Side-chain changes in an antibody Fv designed against UPF0235 protein AUJ46_00535

Target, from Candidatus Peregrinibacteria: MSPFRERLARKGSLSFTVRVHPGAKRTAIKGVMADETVKIDIAAAPEDGRANTELMRFLSREFSVPLSHVSIARGQNTRTKVIRLAM

Starting Fv: VH: EVKLEESGGGLVQPGGSMKLSCATSGFTYDLDSFDWVRQSPEKGLEWVAEIFDLFPKPATYYAESVKGRFTISRDDSKRRVYLQMNTLRAEDTGIYYCTGYEFHVKYVSYWGQGTLVTVSA VL: DVVMTQTPLSLPVSLGNQASISCRSSQSVDKWFDPDNVHWYLQKPGQSPKLLIYKVSNRYSGVPDRFSGSGSGTDFTLKISRVEAEDLGVYFCSQSDFDQKTFGSGTKLEIK

In the starting model, VH CDR-H2 lay against a target helix (P3, F4, R7, K11) and neighbouring strand residues (L14, S15, F16, V82). CDR-H3 reached target H69 and R84, while VL met target R74 and the loop bearing Q76 and N77. Numbering is sequential along each chain. All structures and effects described here are model predictions, unverified by experiment. Each variant was made from the incumbent, the best design so far, and compared with it.

1. The changes were VH Y29->F, VH L54->W and VL V29->F. Only L54 had steadily touched the target, at S15, F16 and V82. The variant was predicted to bind far worse and was dropped. It had no reliable pose. Tryptophan may have been too bulky for the leucine's site, although its effect was not isolated.

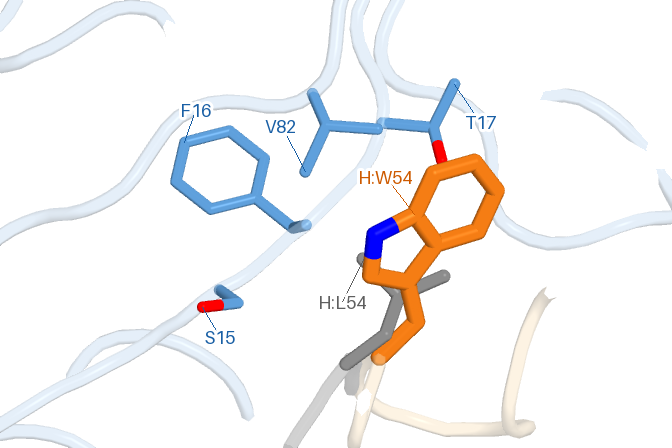
VH L54->W near target S15, F16 and V82, with the old side chain gray, the new one orange and target residues blue. Dashes in these pictures mark polar contacts in a single prediction; the discussion ignores those that don't recur across predictions.

2. VL F33->Y and D34->G altered CDR-L1, where F33 had contacted target N52, Q76, N77 and K81, and D34 had hydrogen-bonded to Q76. Grafting them onto the incumbent left its predicted grip about unchanged, and they were not kept. Y33 lay against target M56 and L67, G34 made no lasting contact, and VH Y101 gained a hydrogen bond to target R84. The new contacts may have offset those lost.

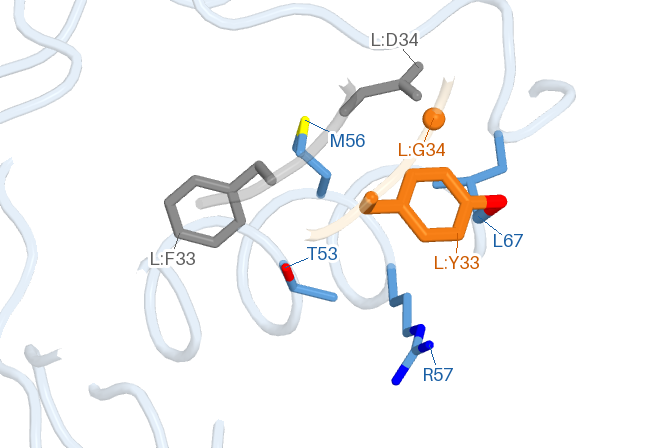
VL F33->Y and D34->G near target M56 and L67, with the old binder superposed on the new pose.

3. VH F52->E was combined with VL V29->L and D99->W. F52 had rested on target A73, D99 had packed and made a backbone hydrogen bond with target R74, and V29 had no stable contact. This yielded a binder expected to grip far less firmly, and it was discarded. Its placement was uncertain. Replacing an acid with a large ring beside the positive R74 was one possible cause.

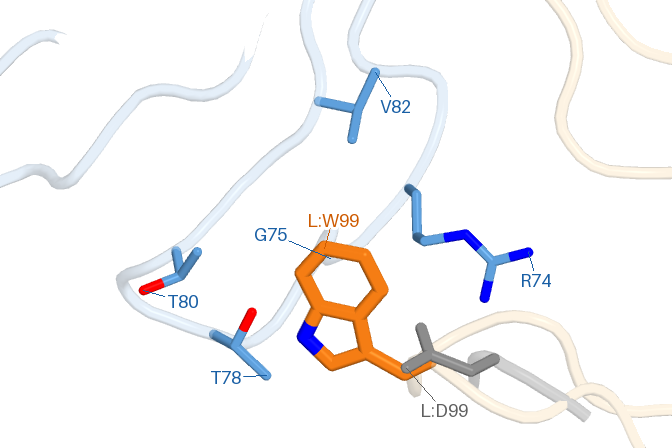
VL D99->W near target R74, G75 and V82.

4. VH D32->E lengthened a residue that had grazed target S13, and VH F52->D removed the ring on target A73. Introducing them brought no clear shift in predicted binding, so the incumbent stayed. The longer E32 hydrogen-bonded to S13 and VH D30 met target K11, while D52 lost steady contact. The F52 ring thus appeared dispensable here, perhaps through compensation.

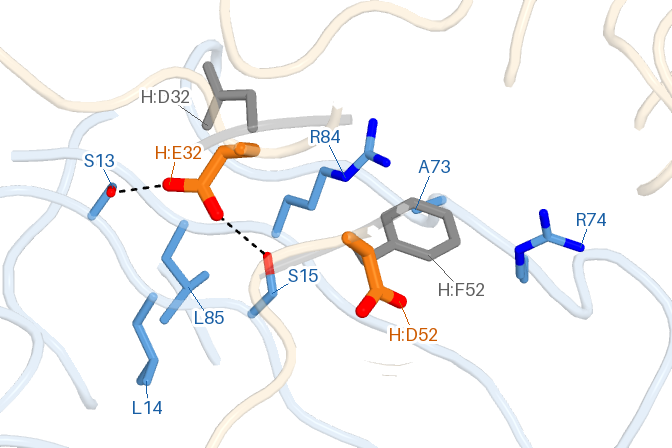
VH D32->E and F52->D near target S13, A73 and R74.

5. VH Y29->M, E50->L and P56->A were made together. E50 had formed a salt bridge with target R74, P56 had lain against target E36, and Y29 had no steady partner. The predicted outcome was a greatly destabilized complex, and the variant was rejected. No dependable pose emerged. Leucine cannot pair with arginine's charge, so the missing salt bridge was a plausible, unproven cause.

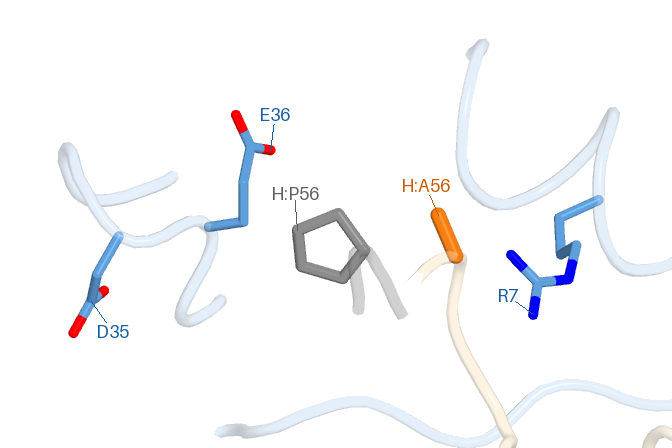
VH P56->A near target R7, D35 and E36, with the variant superposed on the earlier pose.

6. VH H104->I replaced a residue that touched target H69 and hydrogen-bonded to the S68 backbone. VL F33->D removed the ring beside target Q76 and N77. The variant showed no real predicted gain or loss and was set aside. The pose shifted: I104 packed against target H69, R84 and A86, D33 brushed target D48 and G49, and VL D99 left R74. Nonpolar packing may have made up for the lost hydrogen bonds.

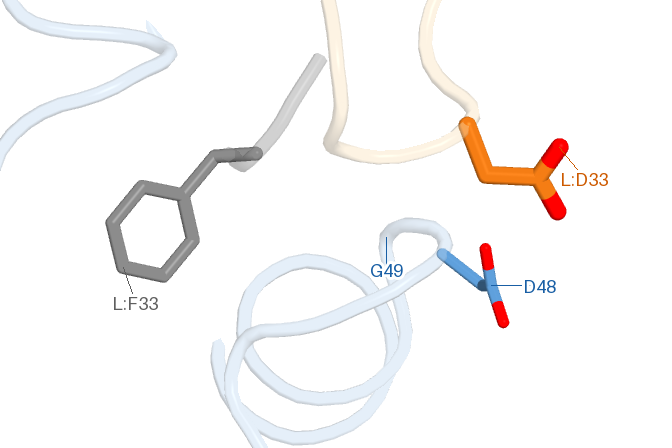
VL F33->D near target D48 and G49, with the old binder superposed on the new pose.

7. VH Y29->D, at a position without steady contact, accompanied VH F55->T. F55 had packed against target P3, F4, R7 and L14, with a backbone-to-backbone hydrogen bond to S15. Grafting on these changes greatly loosened the predicted grip, and both were dropped. The complex could not be modelled with confidence. Threonine was probably too small to cover this largely nonpolar patch, though Y29->D may have contributed.

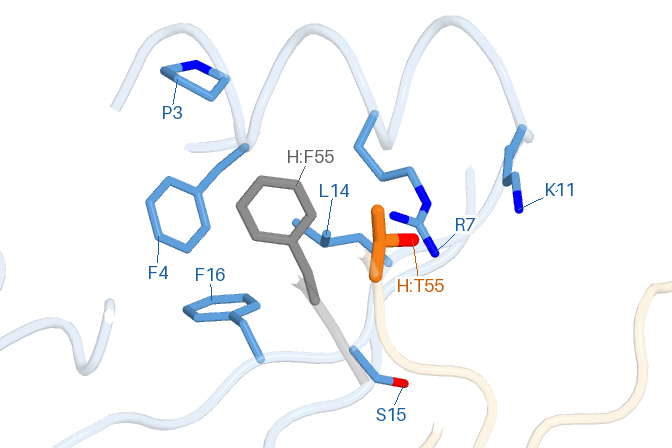
VH F55->T near target P3, F4, R7 and L14, with the variant superposed on the earlier pose.

8. The changes were VH Y29->E, P56->K and H104->Y. P56 had touched target E36, H104 had touched target S68 and H69, and Y29 had no regular contact. They yielded a binder expected to grip about as firmly, which was not retained. K56 still lay against E36, and Y104 against target H69 and A86. VH D32 gained a hydrogen bond to target S15, while VH L54 lost target V82. None of the three original side chains seemed indispensable.

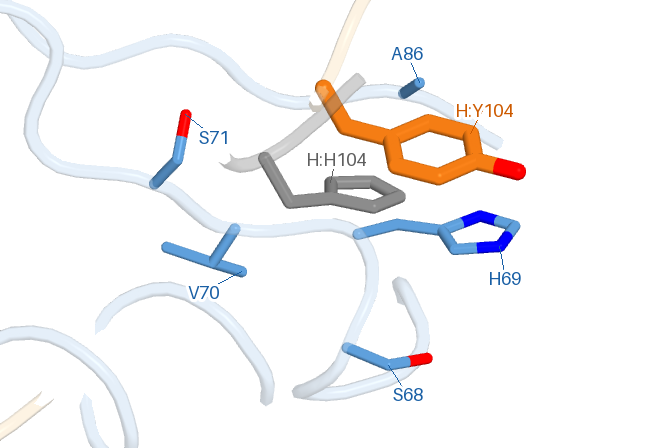
VH H104->Y near target S68, H69 and A86.

9. VH F55->T was paired with VH F103->W. F55 had covered the patch around target F4 and L14, and F103 had contacted target R84 and A86. Introducing them brought a decline in predicted binding, and the incumbent stood. No trustworthy pose was obtained. A second setback involving T55, this time with Y29 intact, pointed to loss of the F55 ring.

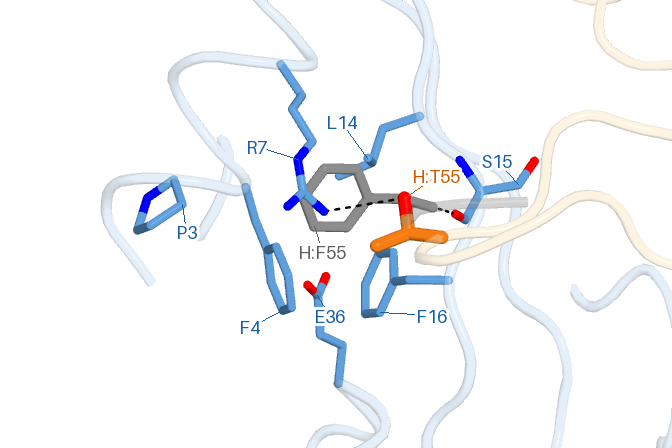
VH F55->T near target F4, R7, L14 and S15.

10. VH Y29->D and K106->Y were combined with VL D30->S. K106 had lightly touched target I72, A73 and Q76, and the others had no persistent contact. The modelled outcome was a much less stable complex, and the changes were abandoned. The pose was unresolved, and the sparse original contacts did not explain the loss.

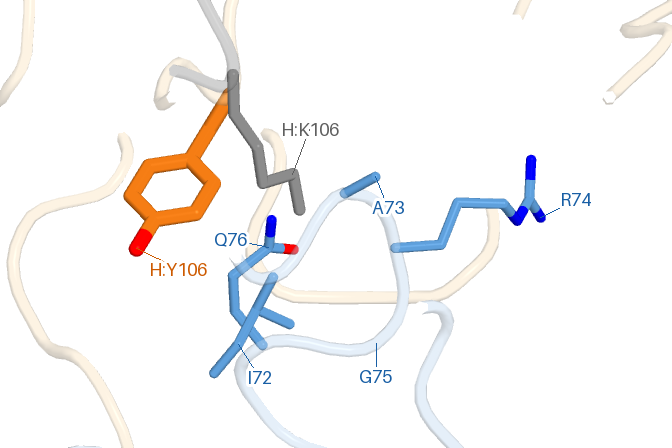
VH K106->Y near target I72, A73 and Q76.

11. VH F52->Y and L54->F were made with VL D97->N. F52 had contacted target A73, L54 had contacted target S15, F16 and V82, and D97 had skimmed target Q76 and N77. The variant was predicted to bind far worse and was dropped. It lacked a credible pose. Together with variant 1, this suggested that aromatic rings fit poorly at VH 54, although neither was tested alone.

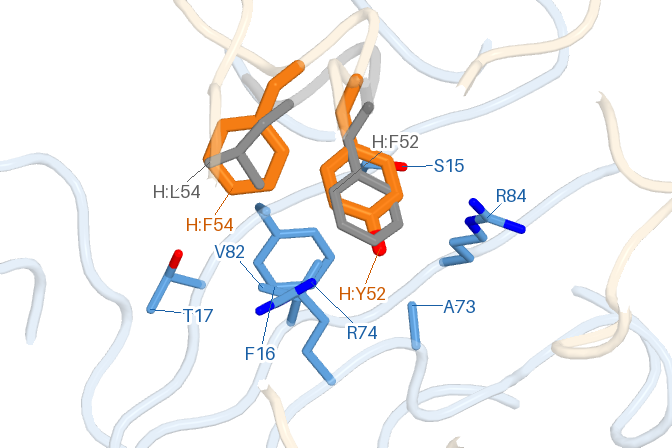
VH L54->F and F52->Y near target S15, F16, A73 and V82.

12. VH L31->F, VH F103->W and VL F33->W each enlarged a side chain. L31 had no steady contact, F103 had touched target R84 and A86, and F33 had touched target N52, Q76, N77 and K81. Grafting them on left the predicted grip much the same, and none was kept. W103 added target L85, W33 retained only Q76 and N77, F31 stayed unengaged, and VH H104 lost target H69. Tolerance of W103 here further implicated F55->T in variant 9.

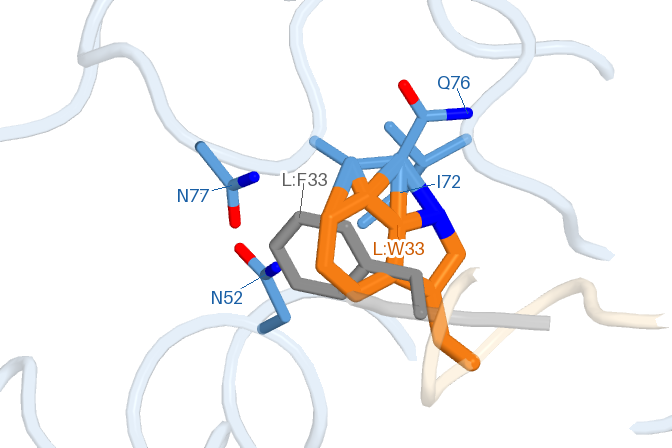
VL F33->W near target Q76 and N77, with the old binder superposed on the new pose.

13. VH F52->Y and F55->H made more polar the rings on target A73 and on the patch around target F4 and L14, respectively. They yielded a binder expected to grip less firmly, which was discarded. Its pose was doubtful. Histidine may have suited the nonpolar patch poorly, but Y52, also present in variant 11, could have shared the blame.

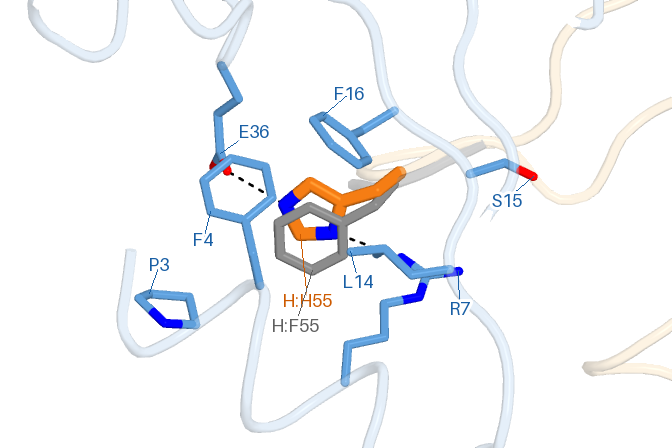
VH F55->H near target P3, F4, R7 and L14.

14. VL F33->N and P35->N altered CDR-L1. F33 had lain against target N52, Q76, N77 and K81, whereas P35 had no lasting contact. Introducing them improved predicted binding, and the variant became the incumbent. N33 only brushed target D48, G49, R50, T53 and M56, and N35 remained unengaged. VH D32 gained a hydrogen bond to target S15, and VL K101 moved away from the like-charged target R74. Both shifts had also occurred in neutral variants, so the contacts did not fully explain the gain.

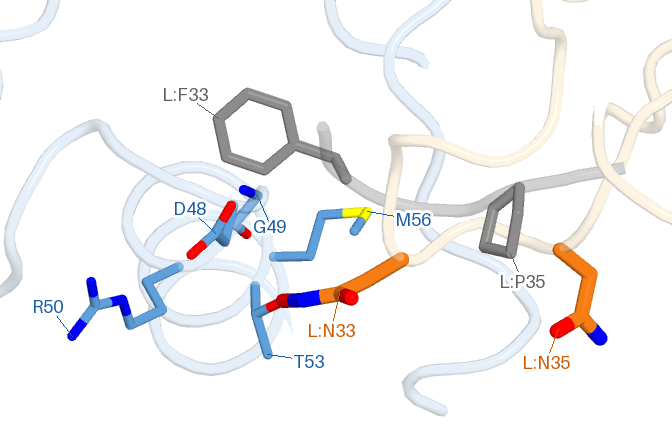
VL F33->N and P35->N near target D48, R50 and M56, with the old binder superposed on the new pose.

15. VH F55->D and VL D99->E were added to the new incumbent. F55 had covered target P3, F4, R7 and L14, and D99 had touched target R74 and hydrogen-bonded to the G75 backbone. The predicted outcome was a destabilized complex, and the pair was rejected. In a shifted pose, D55 formed salt bridges with target R7 and K11 but lost P3, F4, L14 and the backbone bond to S15. VH D53 lost its bridge to R7, and E99 made a backbone hydrogen bond with R74. Charge pairing apparently could not replace the ring's nonpolar packing.

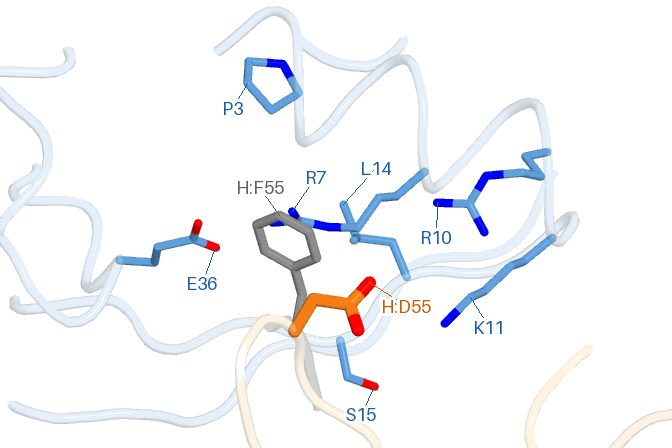
VH F55->D near target R7, K11, L14 and S15.

16. VH K57->N and K106->F were combined with VL S96->E. Only K106 had a steady contact, a hydrogen bond to the target I72 backbone. The variant was predicted to bind far better and was kept. None of the new side chains engaged the target steadily, but the pose shifted. VH F52 moved from target A73 to R74, and VL F98 packed against R74 and made a backbone hydrogen bond with it. The benefit was probably indirect, perhaps through loop shape or reduced positive charge facing a basic site, and no single change could be credited.

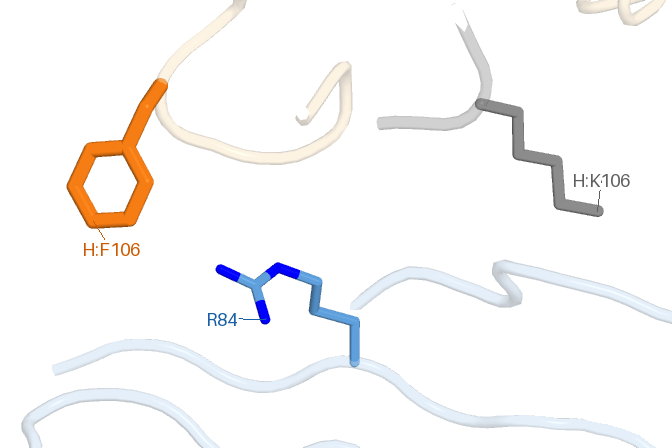
VH K106->F and target R84, with the old binder superposed on the new pose.

Variant 16 was the best design overall, with a confidently modelled interface and far better predicted binding than the start. It carried VH K57->N and K106->F with VL F33->N, P35->N and S96->E.

Final Fv: VH: EVKLEESGGGLVQPGGSMKLSCATSGFTYDLDSFDWVRQSPEKGLEWVAEIFDLFPNPATYYAESVKGRFTISRDDSKRRVYLQMNTLRAEDTGIYYCTGYEFHVFYVSYWGQGTLVTVSA VL: DVVMTQTPLSLPVSLGNQASISCRSSQSVDKWNDNDNVHWYLQKPGQSPKLLIYKVSNRYSGVPDRFSGSGSGTDFTLKISRVEAEDLGVYFCSQEDFDQKTFGSGTKLEIK

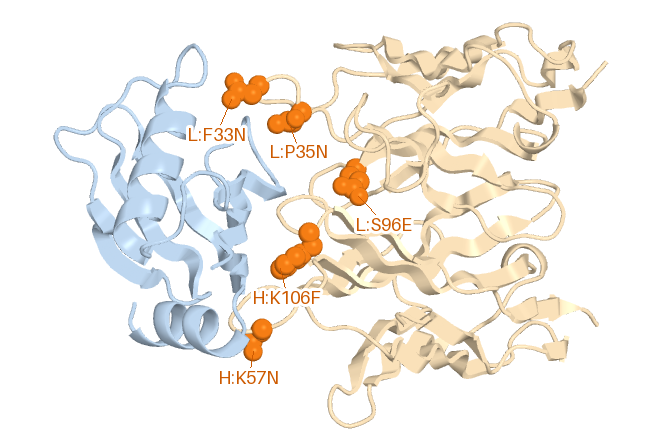
The final complex, with the target pale blue, the binder pale orange and side chains differing from the start as orange spheres.

The predictions favored a nonpolar CDR-H2 core: phenylalanine at VH 55 against target P3, F4, R7 and L14, with its backbone bonded to S15, and leucine at VH 54 against S15, F16 and V82. Around this core, the final model paired acids with the target's basic residues: VH D30 with K11, D53 with R7, E50 with R74, and D32 and E102 with R84. The rings of VH F52 and VL F98 packed against target R74 and V82, and VL W32 made a backbone hydrogen bond with target Q76. VH 103, VH 104 and VL 33 were more permissive. The predictions argued against small or polar residues at VH 55 and, less certainly, against aromatics at VH 54, tyrosine at VH 52 and loss of the acid at VH 50, all inferred from combined changes.